Designing a nanobody against the bacterial Veg protein

The starting design is a nanobody of 123 residues, modelled against the Veg protein of bacteria. Differences in binding are judged here from predicted structures, so every contact and outcome is computed rather than measured.

Target sequence: MPTTIAQIKEKMEDQIGSKITLVAQTGRKRQTEHTGVLSELYPAVFVVDLEDADHSFDRVSYSYTDILTHTVEVEFL

Starting nanobody: QVQLVESGGGLVQAGGSLRLSCAASGRTSSINAMGWFRQAPGKERESVAAIIFSYGRTHYADSVKGRFTISRDNSKNTVYLQMNSLKPEDTAVYYCAAAGINVSGKPDLYDYWGQGTQVTVSS

Predicted structure:
């Protein structure tokens, strides 16, 4: 596990444009999963272009702190 | 600072089974994913299976789905690859790999690699 925001950003920089899976905790022992493209990195947040079953795309952002706290998990495919 | 040791390879007849083990030692608290890769002579190394520790998610190559199972023993920092219904095309050196991030099939993102164990499937 990366232990700092800088380590998380460094790992992600080489992966801009890569397909990823986002896994979020949505309740007690519940997870949801979405696929998308890691599109942008900003100093405090990263941006994912989400893909859903209807082939629409939404853009979402998460803080790097969300990875540190396991609020969201990013899986590189 | 992490060492991976594979075991369980060998010679087996087609249709048979083998169970590979990979024991991790050293600074294992930094590991978030482990996986198995294989390389046959004259071929590129390919992903076989992976397990993501934080949620227990598993991933498999299409060529092994339904025949191979990756699992983990949390108490021993060990992952296993149960290989059933083996075919001659499964013949390869099998490598264990570990990563500090959640990764499934991208070998460039795995930080640690074992030395490999030979699996040979005869007809």
């Amino acid at each position: 596990m990366p232990t700092t925001i800088a380590q998380i950003k460094e790992k992600m920089e080489d992966q801009i444009g890569s397909k990823i899976t986002l896994v979020a905790q949505t309740g007690r022992k519940r997870q949801t999963e979405h696929t998308g493209v890691l599109s942008e990195l900003y100093p405090a947040v990263f941006v994912v272009d989400l893909e859903d079953a209807d082939h629409s795309f939404d853009r979402v952002s998460y803080s790097y702190t969300d990875i540190l706290t396991h609020t969201v998990e990013v899986e590189f495919l | 600072q992490v060492q991976l040791v594979e075991s369980g390879g060998g010679l087996v007849q087609a249709g048979g089974s083998l169970r590979l083990s990979c024991a991790a030692s050293g600074r294992t608290s930094s590991i978030n994913a482990m996986g198995w890769f294989r390389q046959a002579p004259g071929k590129e190394r390919e992903s076989v299976a992976a397990i993501i520790f934080s949620y227990g998610r598993t991933h498999y190559a299409d060529s092994v789905k339904g025949r191979f199972t990756i699992s983990r023993d949390n108490s021993k920092n060990t992952v296993y690859l149960q290989m059933n219904s083996l075919k001659p095309e499964d013949t390869a050196v099998y490598y264990c790999a570990a990563a500090g991030i959640n990764v499934s099939g991208k070998p460039d993102l795995y930080d640690y690699w074992g030395q490999g164990t030979q699996v040979t499937v005869s007809s």

Numbering runs sequentially along each chain, not by an antibody scheme. The nanobody leans mainly on two binding loops, CDR2 and CDR3. In CDR3, N102 and S104 make backbone hydrogen bonds with target F76, at the end of a strand. Nearby, binder I101 and L109 also pack against F76, and D111 forms a salt bridge with target K11, on a helix. In CDR2, Y55 rests on target V23, Q31 and E73, while R57 pairs with target E33 and E75. N32, in CDR1, touches target M1. Each round changes the working design, the best one so far, and is compared with it.

Round 1 tries N32G in CDR1, I52P in CDR2 and G100Y in CDR3, and comes out behind in the prediction. Originally N32 touches target M1, I52 grazes target E75 and G100 has no stable partner. The variant has no reliable placement, so its contacts cannot be read. Proline restricts the backbone and tyrosine needs far more room than glycine, so either could disturb a loop.

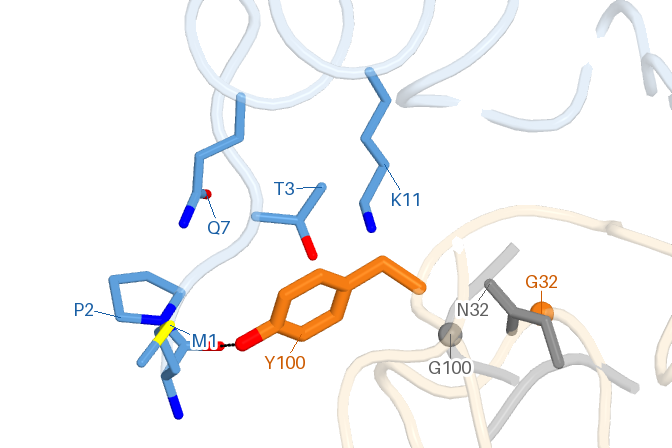
Binder changes G100Y and N32G near target M1, T3 and K11, with old side chains in gray, new ones in orange and target residues in blue. These views use one predicted model apiece and draw its polar contacts as dashes; the text counts only contacts that most of the models share.

Round 2 combines Y55F in CDR2 with S104N and K106Y in CDR3. It is inferior by the score, and its position on the target is uncertain. Phenylalanine keeps the ring that lies on target V23, Q31 and E73 but lacks its hydroxyl. S104 bonds to the backbone of target F76, and K106 hydrogen-bonds to target Q15 and S18 while lying against L77. Bulkier replacements may fit these spots poorly.

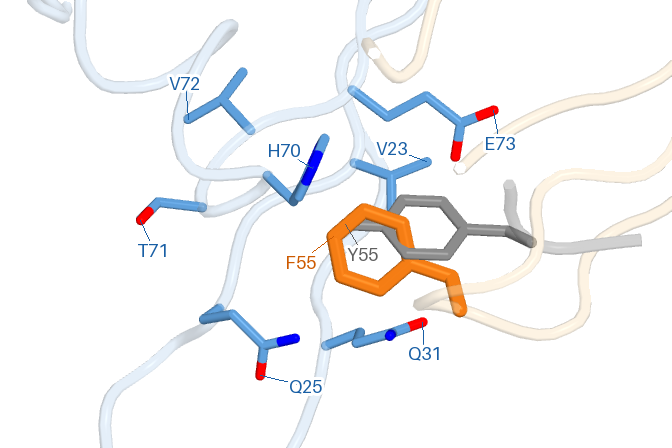
Binder change Y55F beside target V23, Q31 and E73.

Round 3 makes G100D and L109I, both in CDR3, and scores level with the working design. D100 finds a backbone hydrogen bond with target T3. I109 covers target Q15 and F76 as leucine does, and adds a backbone bond with K11. Elsewhere, binder R57 loses its salt bridge to target E75 and binder I101 leaves F76, so gains and losses may cancel. Neither change is kept.

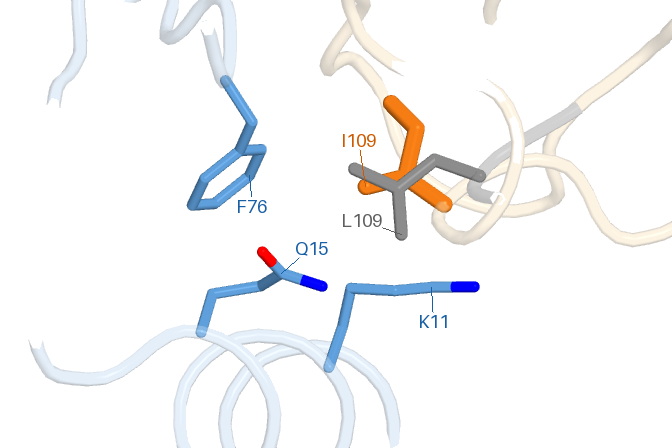
Binder change L109I among target K11, Q15 and F76.

In round 4, S54D and R57Y in CDR2 join N102G in CDR3, and the variant scores below the working design. No trustworthy complex emerges. In the starting design, S54 and N102 hydrogen-bond to target E73, and R57 pairs with target E33 and E75. Adding a negative charge and removing a positive one beside these glutamates plausibly causes repulsion, though the changes cannot be judged separately.

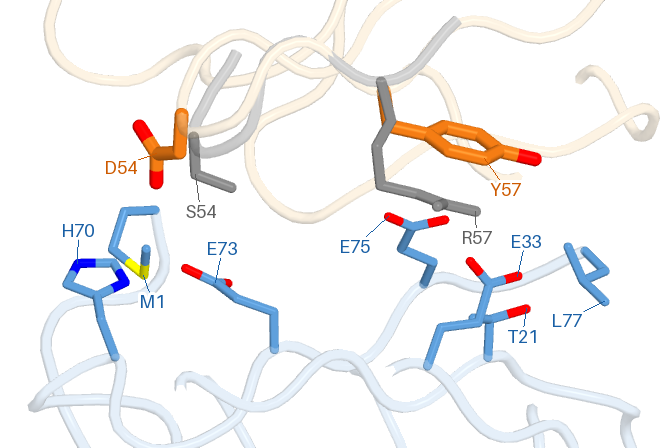
Binder changes R57Y and S54D near target E33, E73 and E75, with the variant laid onto the earlier design's pose.

Round 5 pairs N32K in CDR1 with K106Y in CDR3, and the prediction puts it behind. A long, charged side chain replaces the asparagine touching target M1, while a rigid ring replaces the flexible lysine reaching target Q15 and S18. The model cannot place the variant with confidence. K106Y is shared with round 2, which makes it a suspect.

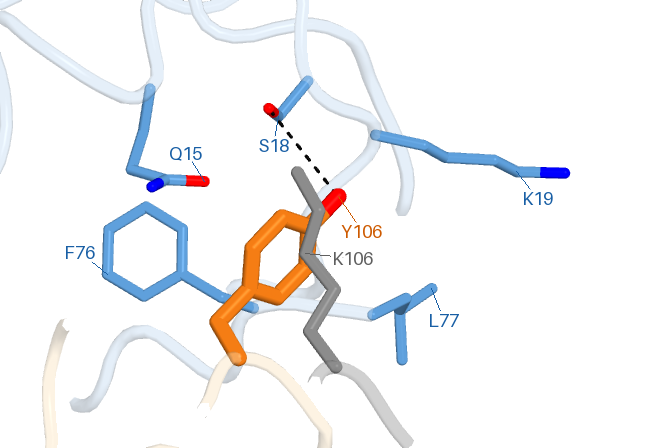
Binder change K106Y near target Q15, S18 and L77.

Round 6 adds N32D in CDR1 to the CDR3 pair G100D and L109I, and ties with the working design. The nanobody shifts. D32 trades packing on target M1 for a hydrogen bond to T3, which D100 only grazes, and I109 behaves as in round 3. Binder R57 gives up its salt bridge with target E33 and gains one with E73. These look like even exchanges, and none is carried forward.

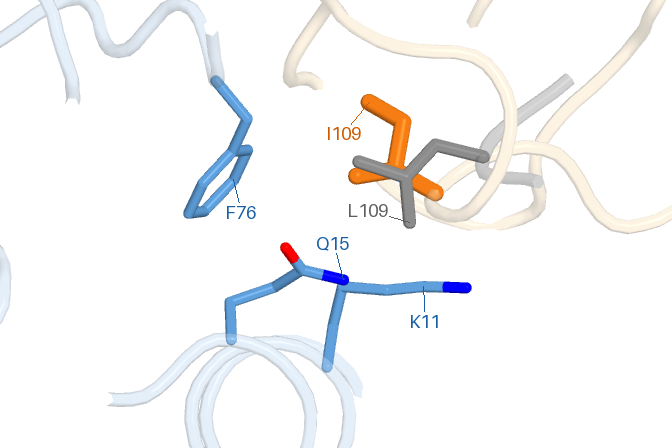
Binder change L109I beside target K11, Q15 and F76.

Round 7 tests G100N and D111E in CDR3, and the result is about even. N100 only brushes target M1 and P2. E111 keeps the negative charge but, being longer, may be poorly positioned, for the salt bridge with target K11 disappears. Binder N32 gains a hydrogen bond to the backbone of M1. The salt bridge thus seems dispensable in this setting. The starting design stays in place.

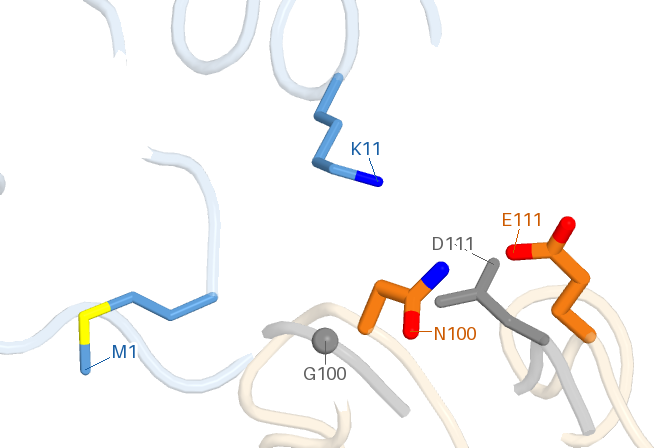
Binder changes G100N and D111E with target M1 and K11.

Round 8 brings N102Y and D111W into CDR3. The variant is inferior by the score and finds no convincing orientation. N102 lies tight against the target strand, bonding to E73 and the F76 backbone and packing on E75, so a tyrosine may crowd it. Tryptophan cannot replace the charge pairing of D111 with target K11, although round 7 suggests that this loss alone is not the explanation.

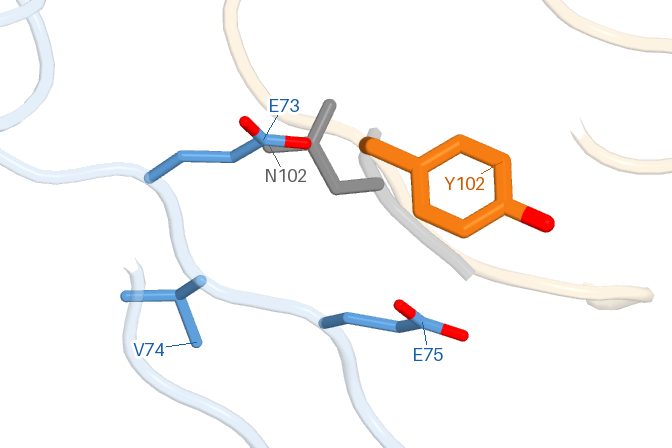
Binder change N102Y beside target E73, V74 and E75.

Round 9 combines N32K in CDR1 with G100D and K106Y in CDR3, and comes out behind. As in round 5, the side chains serving target M1, Q15 and S18 are replaced, and the complex is too uncertain to interpret. D100, which reaches target T3 in round 3, does not rescue the other two changes.

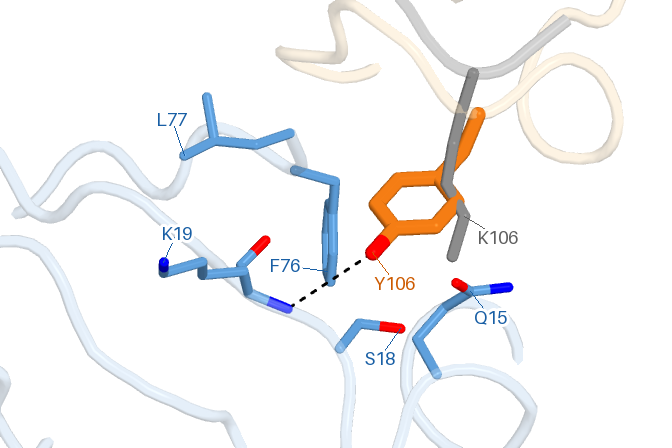
Binder change K106Y with target Q15, S18, F76 and L77.

Round 10 makes G100E, N102G and L109W, all in CDR3, and comes out far ahead in the prediction. The nanobody settles into a shifted position. E100 hydrogen-bonds to both the side chain and backbone of target T3, where glycine had no stable contact. G102 gives up the asparagine's contacts with target E73, E75 and F76 and bonds backbone to backbone with V74. W109 packs on target K11, M12 and F76, where leucine covered Q15 and F76, while binder I101 withdraws from K11 and F76.

A reasonable inference is that the broad tryptophan ring fills the space between helix and strand while glycine lets the loop lie closer. No single change can claim the gain, and N102G also appears in round 4, which scored lower. All three enter the working design.

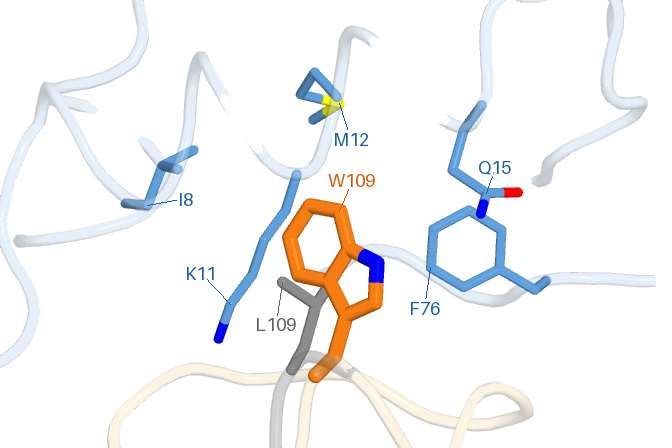
Binder change L109W among target I8, K11, M12, Q15 and F76, with the old binder laid onto the new pose.

Round 11 tries I52F in CDR2 and S104D in CDR3, and scores far below the new working design. The model no longer settles on a placement. I52 had been packing on target E73, and S104 making backbone bonds with target V74 and F76. A larger ring may crowd the former spot, and aspartate at the latter brings a negative charge close to target E75.

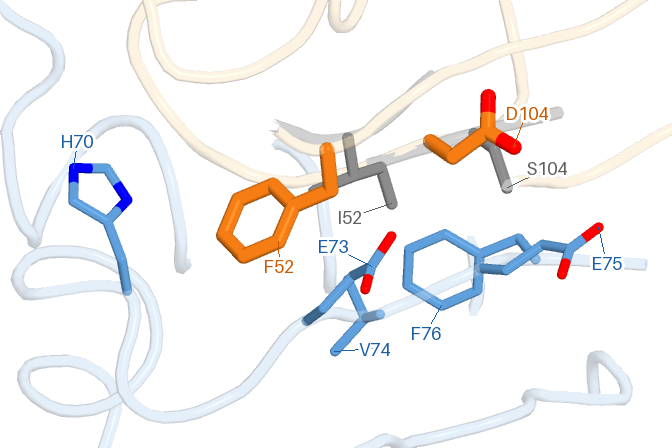
Binder changes S104D and I52F along target E73, V74, E75 and F76.

With G102S and S104A in CDR3, round 12 falls behind in the prediction. Both positions keep their backbone bonds to the target strand, and S102 adds a hydrogen bond to target H70 and packing on E73. Binder R57 loses its salt bridge with target E75 but gains bonds to E73 and Q31. These contacts do not explain the decline.

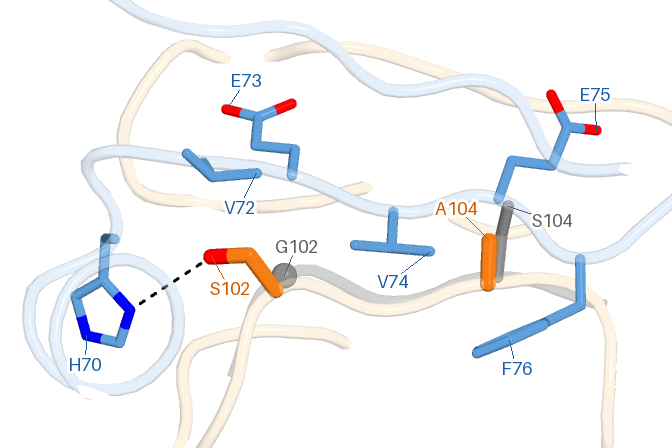
Binder changes G102S and S104A near target H70, E73, V74 and F76.

Round 13 pairs R57N in CDR2 with S104A in CDR3 and is superior by the score. R57's packing on target V23 and salt bridges with E33 and E75 give way to a hydrogen bond from N57 to E73. A104 preserves the backbone bonds with target V74 and F76 and adds packing on E75, while binder W109 reaches target I8. Evidently the arginine's salt bridges are not required. Since S104A is common to this round and the previous one, the difference lies in G102S, R57N or both. R57N and S104A are kept.

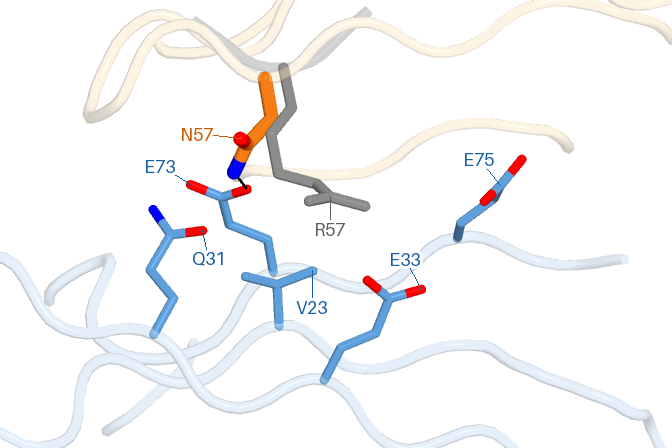
Binder change R57N near target V23, Q31, E33, E73 and E75.

Round 14 introduces I101V and D108A in CDR3, and scores above the working design. V101 stays on target I67 but loses the isoleucine's contact with M1. A108 retains the backbone hydrogen bond with target K11, which needs no acidic side chain. Binder E100 regains a bond to the backbone of target T3, and binder K106 packs on Q15. Smaller side chains may let the loop seat better, though the contacts give no clear cause. Both changes are carried forward.

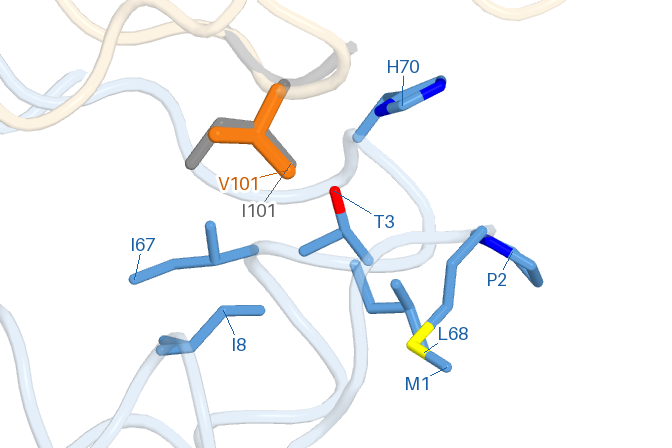
Binder change I101V near target M1, T3 and I67.

Round 15 changes all three loops, with N32F, S54K and G105T, and comes out ahead. F32 trades the asparagine's hydrogen bond to target H70 for packing across both H70 and E73. K54, like the serine, only skims the target. Where glycine grazed target F76, T105 makes a backbone bond with it and packs on L77. Binder N57 loses its bonds to target Q31 and E73, but binder H59 gains packing on L77. The broader packing and the bond at the strand's end are plausible sources of the gain. All three changes stay.

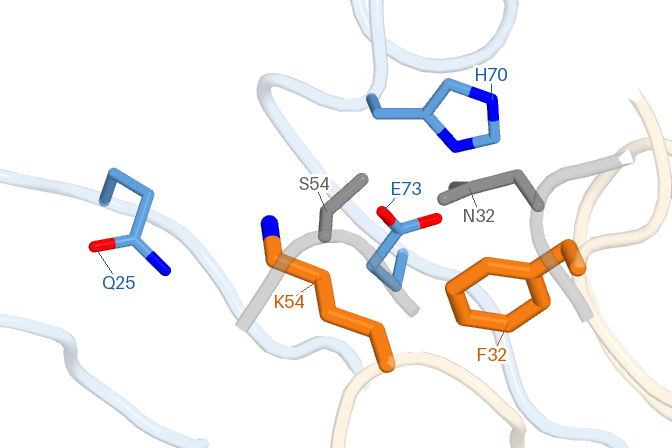
Binder changes N32F and S54K near target Q25, H70 and E73.

Round 16 makes F32A in CDR1 and K54R in CDR2, and is inferior by the score. Alanine can only graze target H70 and E73, which the phenylalanine ring covered. R54 forms a salt bridge with E73 that lysine did not, and binder Y55 packs on target V23, Q31 and E73, while binder V101 leaves target T3. The new contacts apparently do not repay the lost packing.

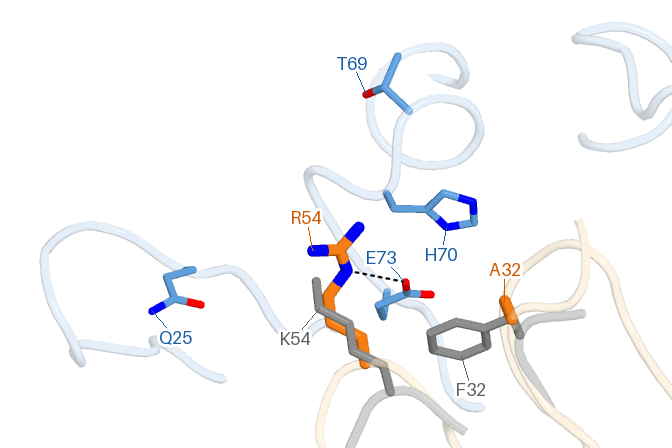
Binder changes F32A and K54R near target Q25, H70 and E73.

Round 17 tests I52N in CDR2 with T105V and D111G in CDR3. The prediction places it far behind, without a dependable pose. I52 had only light contact with target E75, but may help support the nanobody's loops. Valine resembles T105, which lies at target F76 and L77, but lacks its hydroxyl. Glycine removes D111's salt bridge with target K11 and may loosen CDR3. The cause remains open.

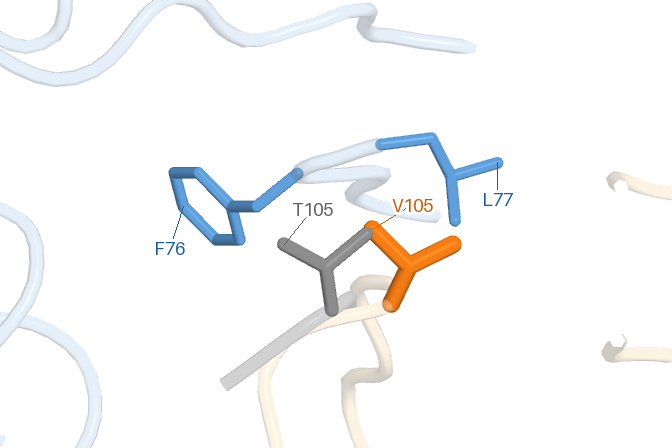
Binder change T105V by target F76 and L77, with the variant laid onto the earlier design's pose.

Round 18 combines Y55A in CDR2 with W109H and D111G in CDR3, and scores far below the working design. Again no clear complex forms. Y55 was only brushing the target, whereas W109 packed on target K11, M12, Q15, V74 and F76. A smaller, more polar histidine probably cannot fill that space. However, D111G, which removes the pairing with K11, is shared with round 17 and may also contribute.

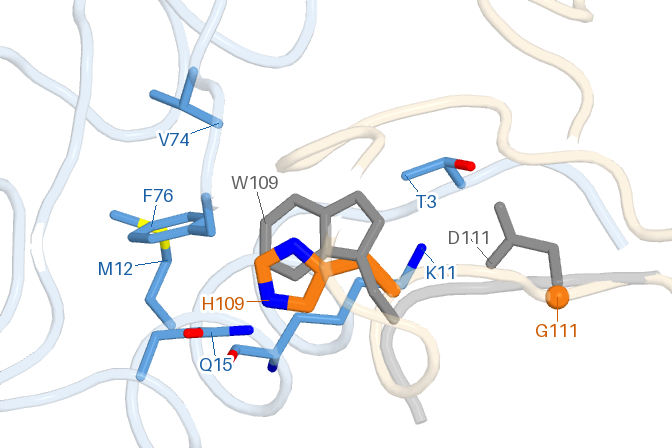
Binder changes W109H and D111G near target K11, M12, Q15 and F76, with the variant laid onto the earlier design's pose.

Round 19 makes F32M in CDR1 and V101T in CDR3, and comes out far behind. M32 keeps the contact with target H70 but loses E73. T101 still touches target I67, but trades packing on T3 for a hydrogen bond to E73. Elsewhere, binder V103 leaves target L77 and binder W109 leaves Q15. Losing the flat ring and placing a hydroxyl beside nonpolar I67 may both hurt, though these modest contact differences hardly account for so large a drop.

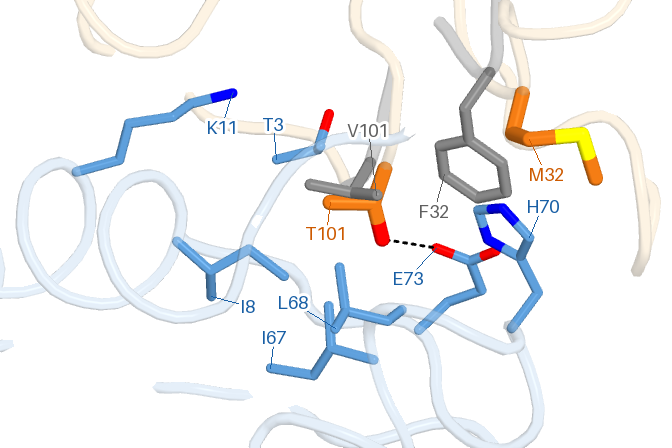
Binder changes V101T and F32M near target T3, I67, H70 and E73.

The best design overall is that of round 15. It carries N32F, S54K, R57N, G100E, I101V, N102G, S104A, G105T, D108A and L109W, scores far above the start, and has a confidently predicted interface.

Final nanobody: QVQLVESGGGLVQAGGSLRLSCAASGRTSSIFAMGWFRQAPGKERESVAAIIFKYGNTHYADSVKGRFTISRDNSKNTVYLQMNSLKPEDTAVYYCAAAEVGVATKPAWYDYWGQGTQVTVSS

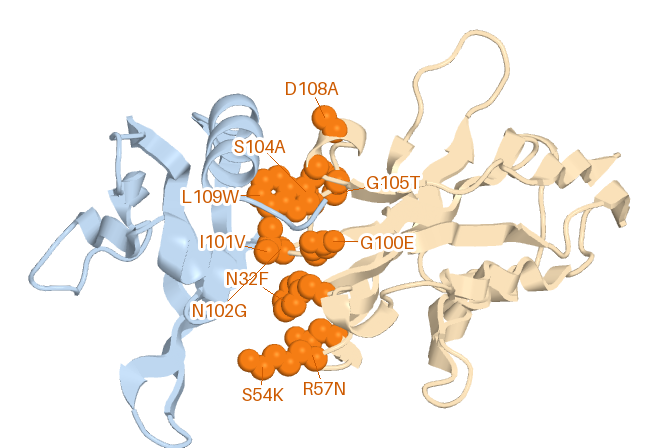
The whole final complex, with the target in pale blue, the binder in pale orange and side chains that differ from the start as orange spheres.

For this target, the predictions favor an interface carried by CDR3. Binder V103 and T105 pair their backbones with the target strand at V74 and F76 and pack on L77, with small residues, G102 and A104, alongside. Position 109 appears to want a large aromatic side chain, lying between target K11, M12 and Q15 on the helix and V74 and F76 on the strand. Around this core, the favored design has a glutamate at 100 to hydrogen-bond with target T3, a small nonpolar residue at 101 against T3 and I67, and an aromatic ring at 32 across H70 and E73. Binder K106 and D111 supply charges opposite to target D14 and K11.

The predictions disfavor variants that shrink F32 or W109, make position 101 polar, replace I52, put tyrosine at 102 or 106, put glycine at 111, or bring aspartate to 54 or 104 near the target's acidic strand. Each warning comes from combined changes, so none is proven alone. Extra salt bridges and hydrogen bonds to target E73 do not reliably raise predicted binding, and close packing with backbone pairing appears to count for more.